# Minibinder variants against deoxyribose-phosphate aldolase

The target was deoxyribose-phosphate aldolase.

Target sequence: MNKAKLIDHTLLKPDSTKEQIDTIINEAKAYQFKSVCVNPTHVQYASEQLKGTDVLVCTVIGFPLGATTTAVKSYETKDAINNGAQEIDMVINIGALKDGRFDEVQNDIEAVVQAANGKTVKVIIETVLLTEKEKIKACQLSEAAGAHFVKTSTGFAGGGATVEDVKLMKDTVGDRLEVKASGGVRNLEDFNNMIEAGATRIGASAGVQIIQGLESNTDY

Starting binder: QPPTVADVAALYEKYKKEYGPKVAGDFAAALNDYLKNGSEDYYKRFLASVSPETAEKMAEAFREFVNQ

A model of the two together, with the target as the first chain:
Amino acid sequence: MNKAKLIDHTLLKPDSTKEQIDTIINEAKAYQFKSVCVNPTHVQYASEQLKGTDVLVCTVIGFPLGATTTAVKSYETKDAINNGAQEIDMVINIGALKDGRFDEVQNDIEAVVQAANGKTVKVIIETVLLTEKEKIKACQLSEAAGAHFVKTSTGFAGGGATVEDVKLMKDTVGDRLEVKASGGVRNLEDFNNMIEAGATRIGASAGVQIIQGLESNTDY
Amino acid sequence: QPPTVADVAALYEKYKKEYGPKVAGDFAAALNDYLKNGSEDYYKRFLASVSPETAEKMAEAFREFVNQ
């Protein structure tokens, strides 16, 4: 398996320019990353530029806070799919999870899964803000809702993927869901550690550095 | 020596400097399609999308890539 095909090559900074988006798109073509992961406003352009390639377009929903309404997350998902998104990374309602409003958390994820219309949905649980019990519960609710991946981090909440969290998430979901590690994966050693822990997808802005066996100092 | 994905990535970095990331990226996509499928169809569309001067340079690079 080509290590590059486990990487969602990511640029989610709010100030991303077209030139910067072009750079990650063309890097994904050259290094054969699994996808580019970009904010919804860039989805149509990325889809157009990647036409005829096997590089997917991934986008984010309710990102990064997870704190918008379910109706808005559903609409945002439908819009992204219509614009050419092929994978969807949504953020759970973290506050609802902490309140124990588990049906609300599950229903929120279900609405996004339905709006994705058969496309892959990855659920960002934001591990840095959760206790161990909350991480387990978030993964269980994501599975019950019909999601395909559980994902560690947005990269915007002050913490990223850890080997411990990836192992916990994988132990919780077994072979029924996949795990995406994101945030702070900066080099080949970090990449390999996350794969060994059970991740089958890596979200990284440092994809080129990872493949080249180099170091990056980026936060994502 | 048969060409590899790593050889494609190296050509991307080389031609990005001279032609920018879009031309280099489209060339890399064409080379990777050739490696995977053995078809020159994507490569021919790429050549048609650039100036004759650029196409001549890229065709030379393609021949060297295939014959290495």

All structures and rankings here came from computational prediction, and no affinity was measured.

## 1. A9P

Binder A9, in helix 1, rested against target Y31. The proline variant scored far above the starting design and became the template.

P9 still met Y31. Elsewhere, binder Y42 reached target G52, binder K36 hydrogen-bonded to target Q32 while nearing the like-charged K5, and binder P21 lost its backbone hydrogen bond to target N26. Proline's rigid ring may have shifted how the binder sat.

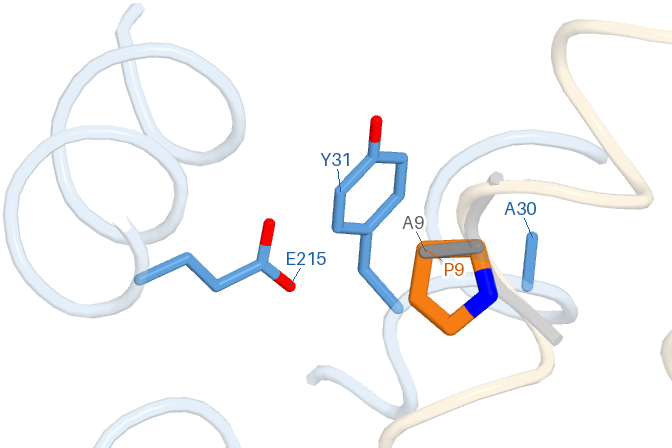
A9P near target A30, Y31 and E215, with the old side chain gray, the new one orange and target residues blue. Throughout, dashed lines are the polar contacts of just the one model drawn; the description keeps to bonds found in a majority of the models.

## 2. D33Q

Binder D33, in helix 2, had no lasting target contact. Glutamine was expected to enhance affinity and was carried forward.

Q33 only grazed target G52, T53 and D54, so the benefit may have come from removing a negative charge near D54.

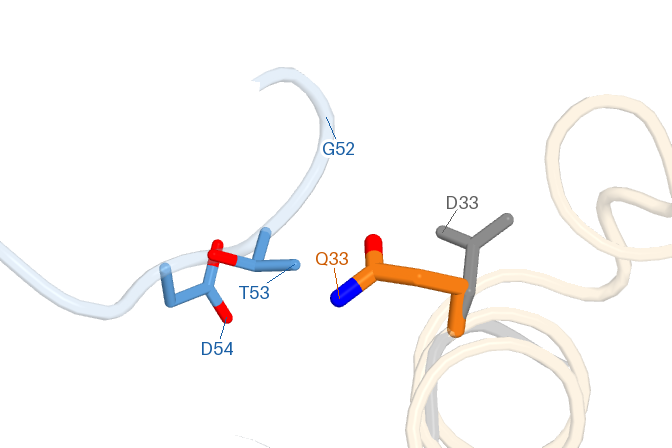
D33Q beside target G52, T53 and D54.

## 3. A6E+Y42L

Binder A6, in helix 1, made no consistent contact, while Y42, in helix 3, lay against target G52 and T53. The pair ranked better, and both mutations entered the template.

E6 stayed out of the interface, and L42 covered the same two loop residues. Leucine may have fitted the loop more neatly, but neither mutation was tested alone.

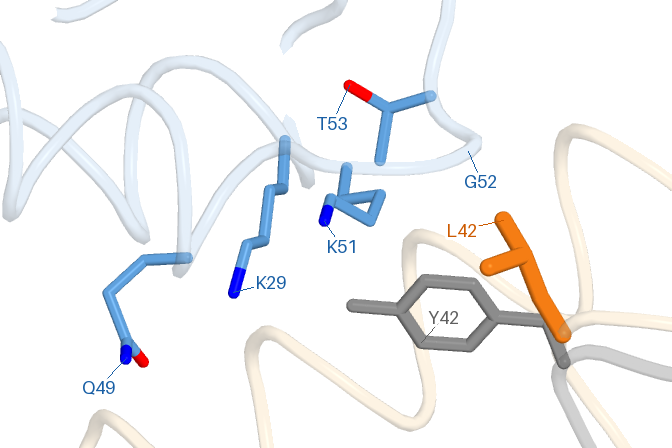
Y42L with target K29, Q49, K51, G52 and T53.

## 4. N32D

In helix 2, binder N32 hydrogen-bonded to the backbone of target K29 and leaned on target Q32. Aspartate scored far below the template and was dropped.

D32 kept the Q32 contact but lost the bond and sat near target D54. Unlike asparagine, aspartate cannot donate a hydrogen bond to a backbone carbonyl, and charge repulsion probably added to the cost.

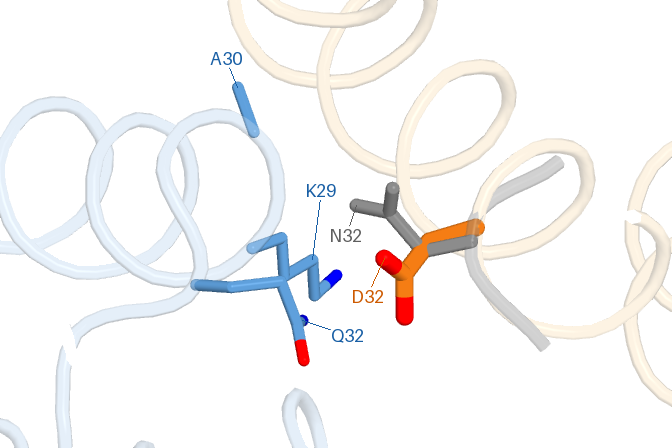
N32D near target K29, A30 and Q32.

## 5. Y12L

Binder Y12, in helix 1, lay across target N26, E27 and A30. Leucine was expected to reduce affinity sharply, so tyrosine stayed.

L12 reached the same residues, but the hydrogen bond from binder E13 to target Y31 disappeared. Tyrosine's particular shape may have held the two helices in register.

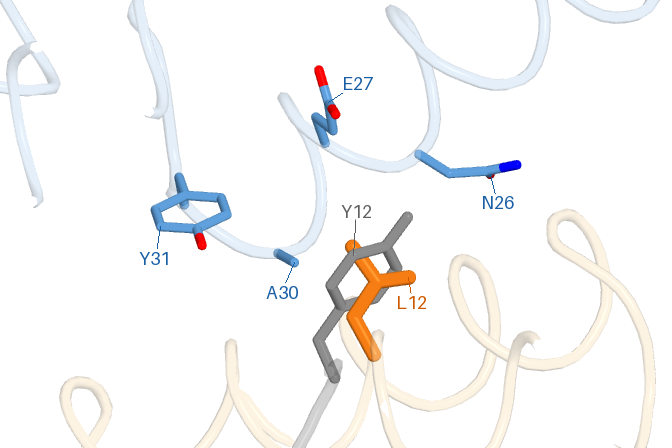
Y12L against target N26, E27, A30 and Y31.

## 6. P21Y

Binder P21, in helix 2, just brushed target N26. Tyrosine left the ranking about where it was, and the template kept proline.

Y21 spread over target E19, D22 and N26. Covering these polar residues may have cost as much in displaced water as it gained in packing.

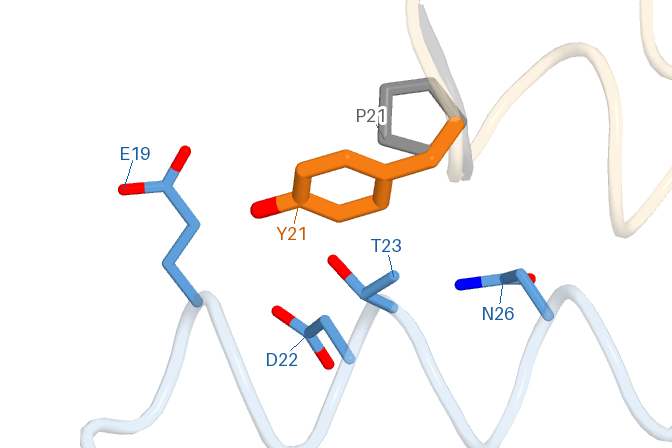
P21Y with target E19, D22, T23 and N26.

## 7. G25Q

Binder G25, in helix 2, made faint contact with target N26 and K29. This variant ranked far worse and was discarded.

The prediction could not place the binder reliably, leaving no contacts to interpret. Plausibly, glutamine was too large for the gap between the helices.

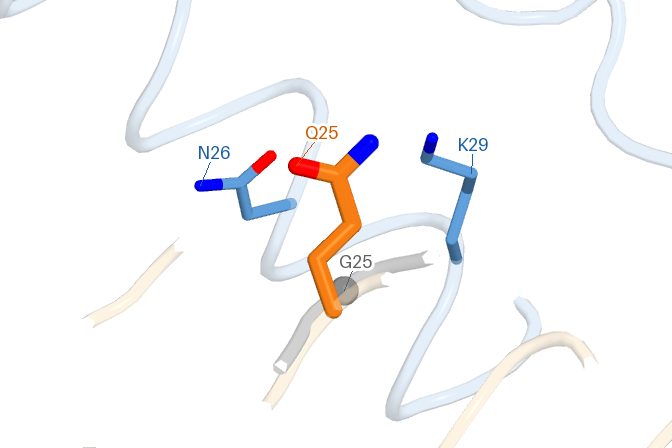
G25Q facing target N26 and K29.

## 8. A29W

Binder A29, in helix 2, sat against target K29. With tryptophan, the design scored far below the template, which stayed unchanged.

W29 added contacts with target T53 and D54, but other links vanished: binder K36's salt bridge to target D54, binder L42's contact with target G52, and binder R45's hydrogen bond to the target K51 backbone. The bulky ring probably wedged the binder away from that loop.

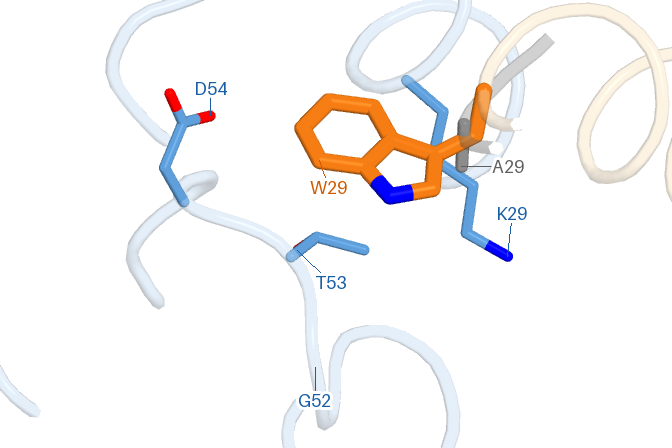
A29W among target K29, G52, T53 and D54.

## 9. K22S

Binder K22, in helix 2, hydrogen-bonded to target Q49. Serine scored about level with the template and was not adopted.

S22 lost that bond and only skimmed target D22 and N26, suggesting that the bond contributed little.

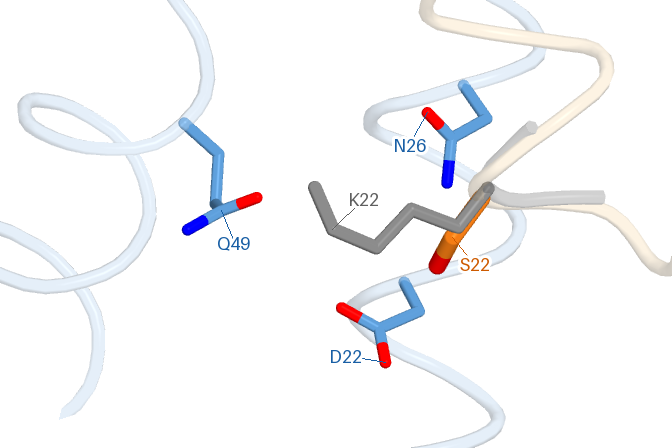
K22S near target D22, N26 and Q49.

## 10. Y12W+K36I

Binder Y12 covered target N26, E27 and A30, while binder K36, in helix 2, formed a salt bridge with target D54. Together, the mutations were expected to reduce affinity greatly, and neither was kept.

W12 extended its reach to target Y31, whereas I36 made only glancing contact with target Q32 and D54. The lost salt bridge, the larger ring or both could have been responsible.

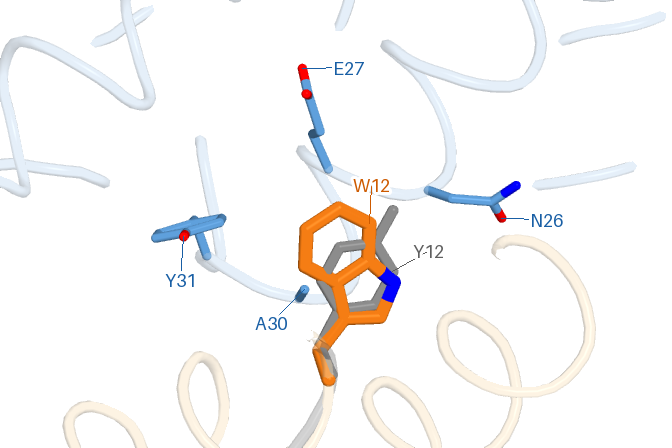
Y12W against target N26, E27, A30 and Y31.

## 11. Q33S

In the template, binder Q33 lightly touched target G52. Serine ranked about the same, so glutamine remained.

S33 had no persistent contact. That fitted the idea that losing aspartate's charge mattered more than which neutral residue replaced it.

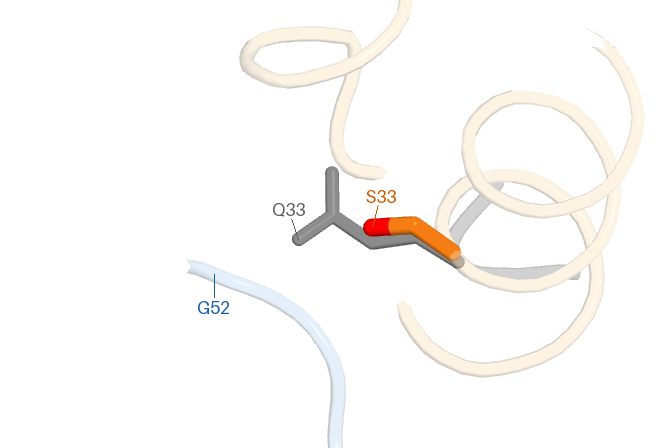
Q33S near target G52.

## 12. K22N+D26E

Binder K22 bonded to target Q49, and binder D26, also in helix 2, formed a salt bridge with target K29. Predicted affinity was essentially unchanged, and the template stood.

N22 hydrogen-bonded to target N26 instead, while E26 preserved the bridge. Either acid seemed able to reach K29, at least in this pairing.

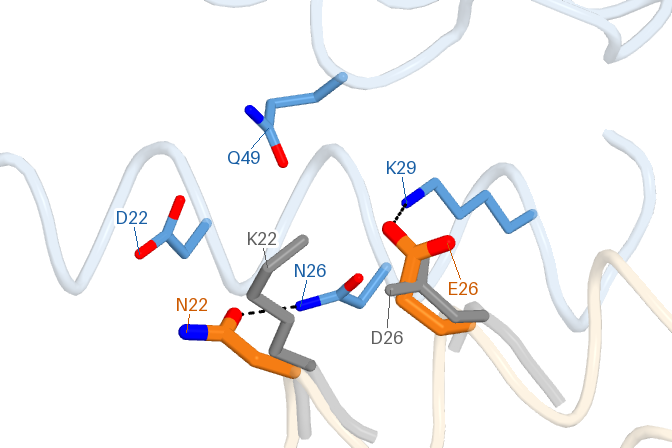
K22N+D26E with target D22, N26, K29 and Q49.

## 13. P21A

Binder P21 had only marginal contact with target N26. Alanine scored on a par with it and was not carried forward.

A21 touched N26 just as lightly. With proline, tyrosine and alanine ranking alike, this position appeared permissive.

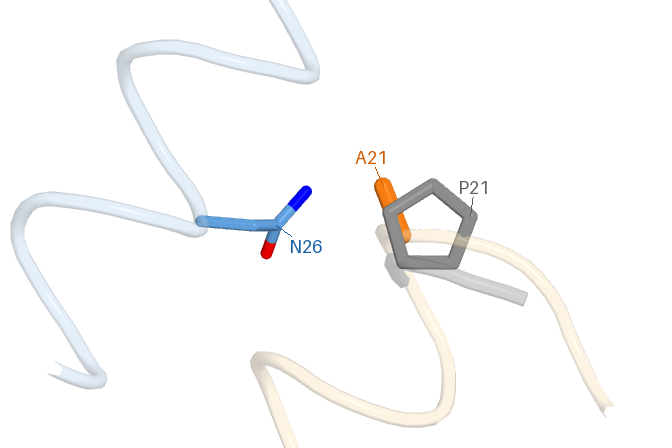
P21A beside target N26.

## 14. K22R

Arginine replaced binder K22, the hydrogen-bond partner of target Q49. The variant ranked worse and was set aside.

R22 formed a salt bridge with target D22 and a hydrogen bond to target Y45. These apparently favorable contacts did not explain the drop, and serine had given up Q49 without penalty.

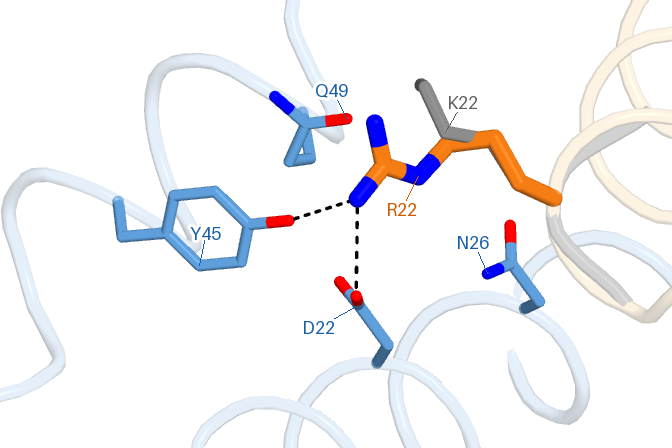
K22R among target D22, N26, Y45 and Q49.

## 15. K22S+G25A

Binder K22 reached target Q49, while binder G25 grazed target N26 and K29. The double mutant roughly tied with the template and did not replace it.

S22 brushed N26, and A25 settled against N26 and K29. Binder Y12 traded its contact with target N26 for one with Y31. Since K22S alone was neutral, position 25 apparently had room for a methyl group.

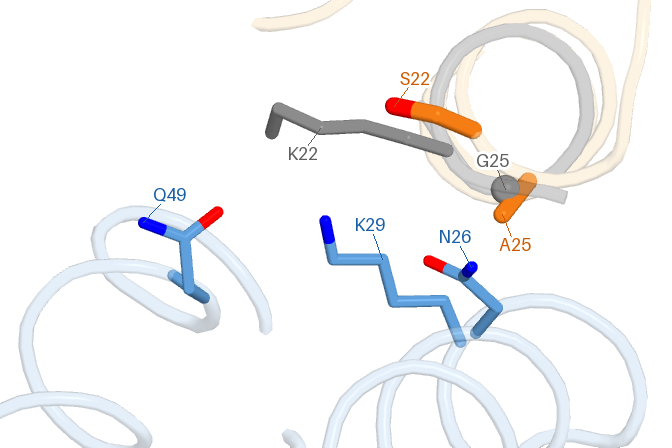
K22S+G25A with target N26, K29 and Q49.

## 16. N32F

Binder N32 bonded to the target K29 backbone and contacted target Q32. Phenylalanine was expected to reduce affinity, so asparagine was retained.

F32 rested on target A30 and Q32 without the hydrogen bond. Its nonpolar packing probably compensated only partly, though it avoided aspartate's charge conflict.

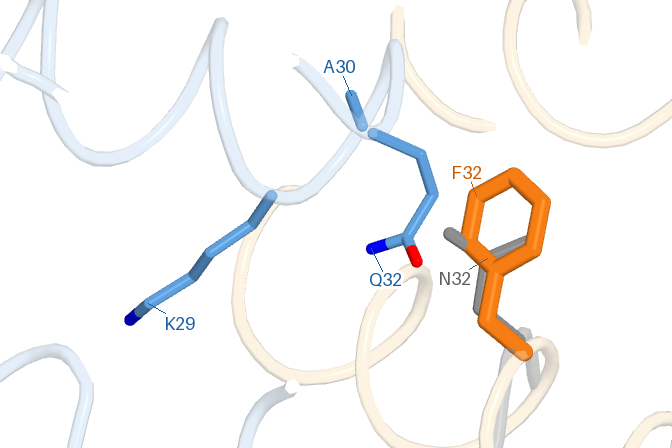
N32F near target K29, A30 and Q32.

## 17. L42F

Binder L42 nestled against target G52 and T53. Phenylalanine scored below the template and was rejected.

F42 touched the same residues, so the contacts offered no explanation. The loop may have suited a branched side chain better than a flat ring, consistent with A6E+Y42L.

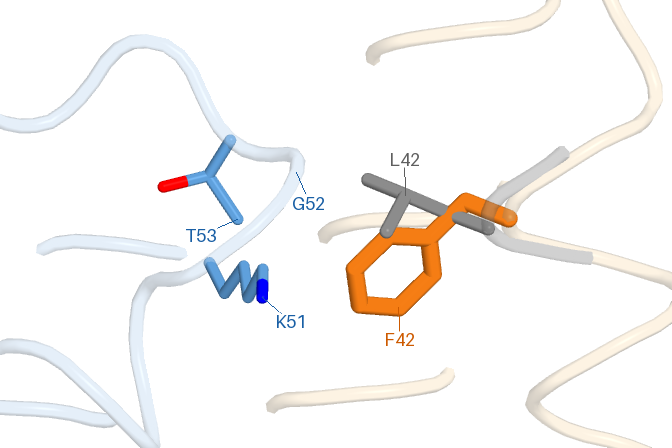
L42F beside target K51, G52 and T53.

## What the predictions favored

The best design was variant 3, carrying A6E+A9P+D33Q+Y42L. It ranked far better than the start, and its interface was confidently predicted.

Final binder: QPPTVEDVPALYEKYKKEYGPKVAGDFAAALNQYLKNGSEDLYKRFLASVSPETAEKMAEAFREFVNQ

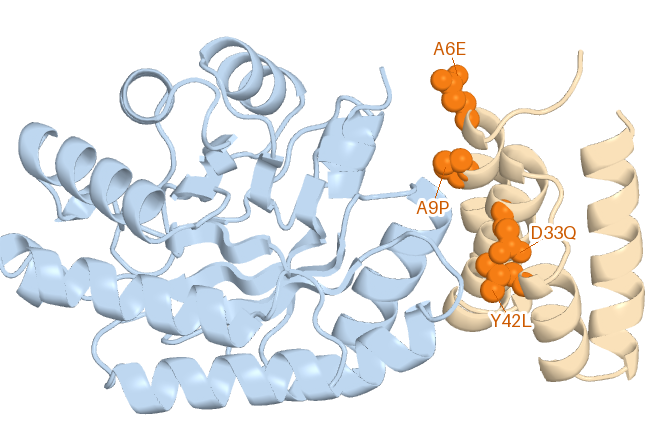
The final complex, with the target pale blue, the binder pale orange and side chains that differ from the start as orange spheres.

Along the target helix bearing N26 to Y31, the predictions favored binder proline at 9 and tyrosine at 12, with E13 hydrogen-bonded to target Y31. They favored small residues where the helices met: glycine or alanine at binder position 25, and alanine at 29. Binder position 32 did best with an amide bonded to the target K29 backbone, while an acid at 26 paired with that lysine's side chain.

At the target's K51 to D54 loop, they favored a neutral binder residue at 33 and leucine at 42. Binder K36 and R45 supplied a salt bridge and a backbone hydrogen bond there, although neither was mutated alone. Binder positions 21 and 22 tolerated the changes tried, apart from arginine at 22.

The predictions argued against acids at binder positions 32 and 33 near target D54, bulky side chains at 25 and 29, leucine at 12, and phenylalanine at 32 or 42.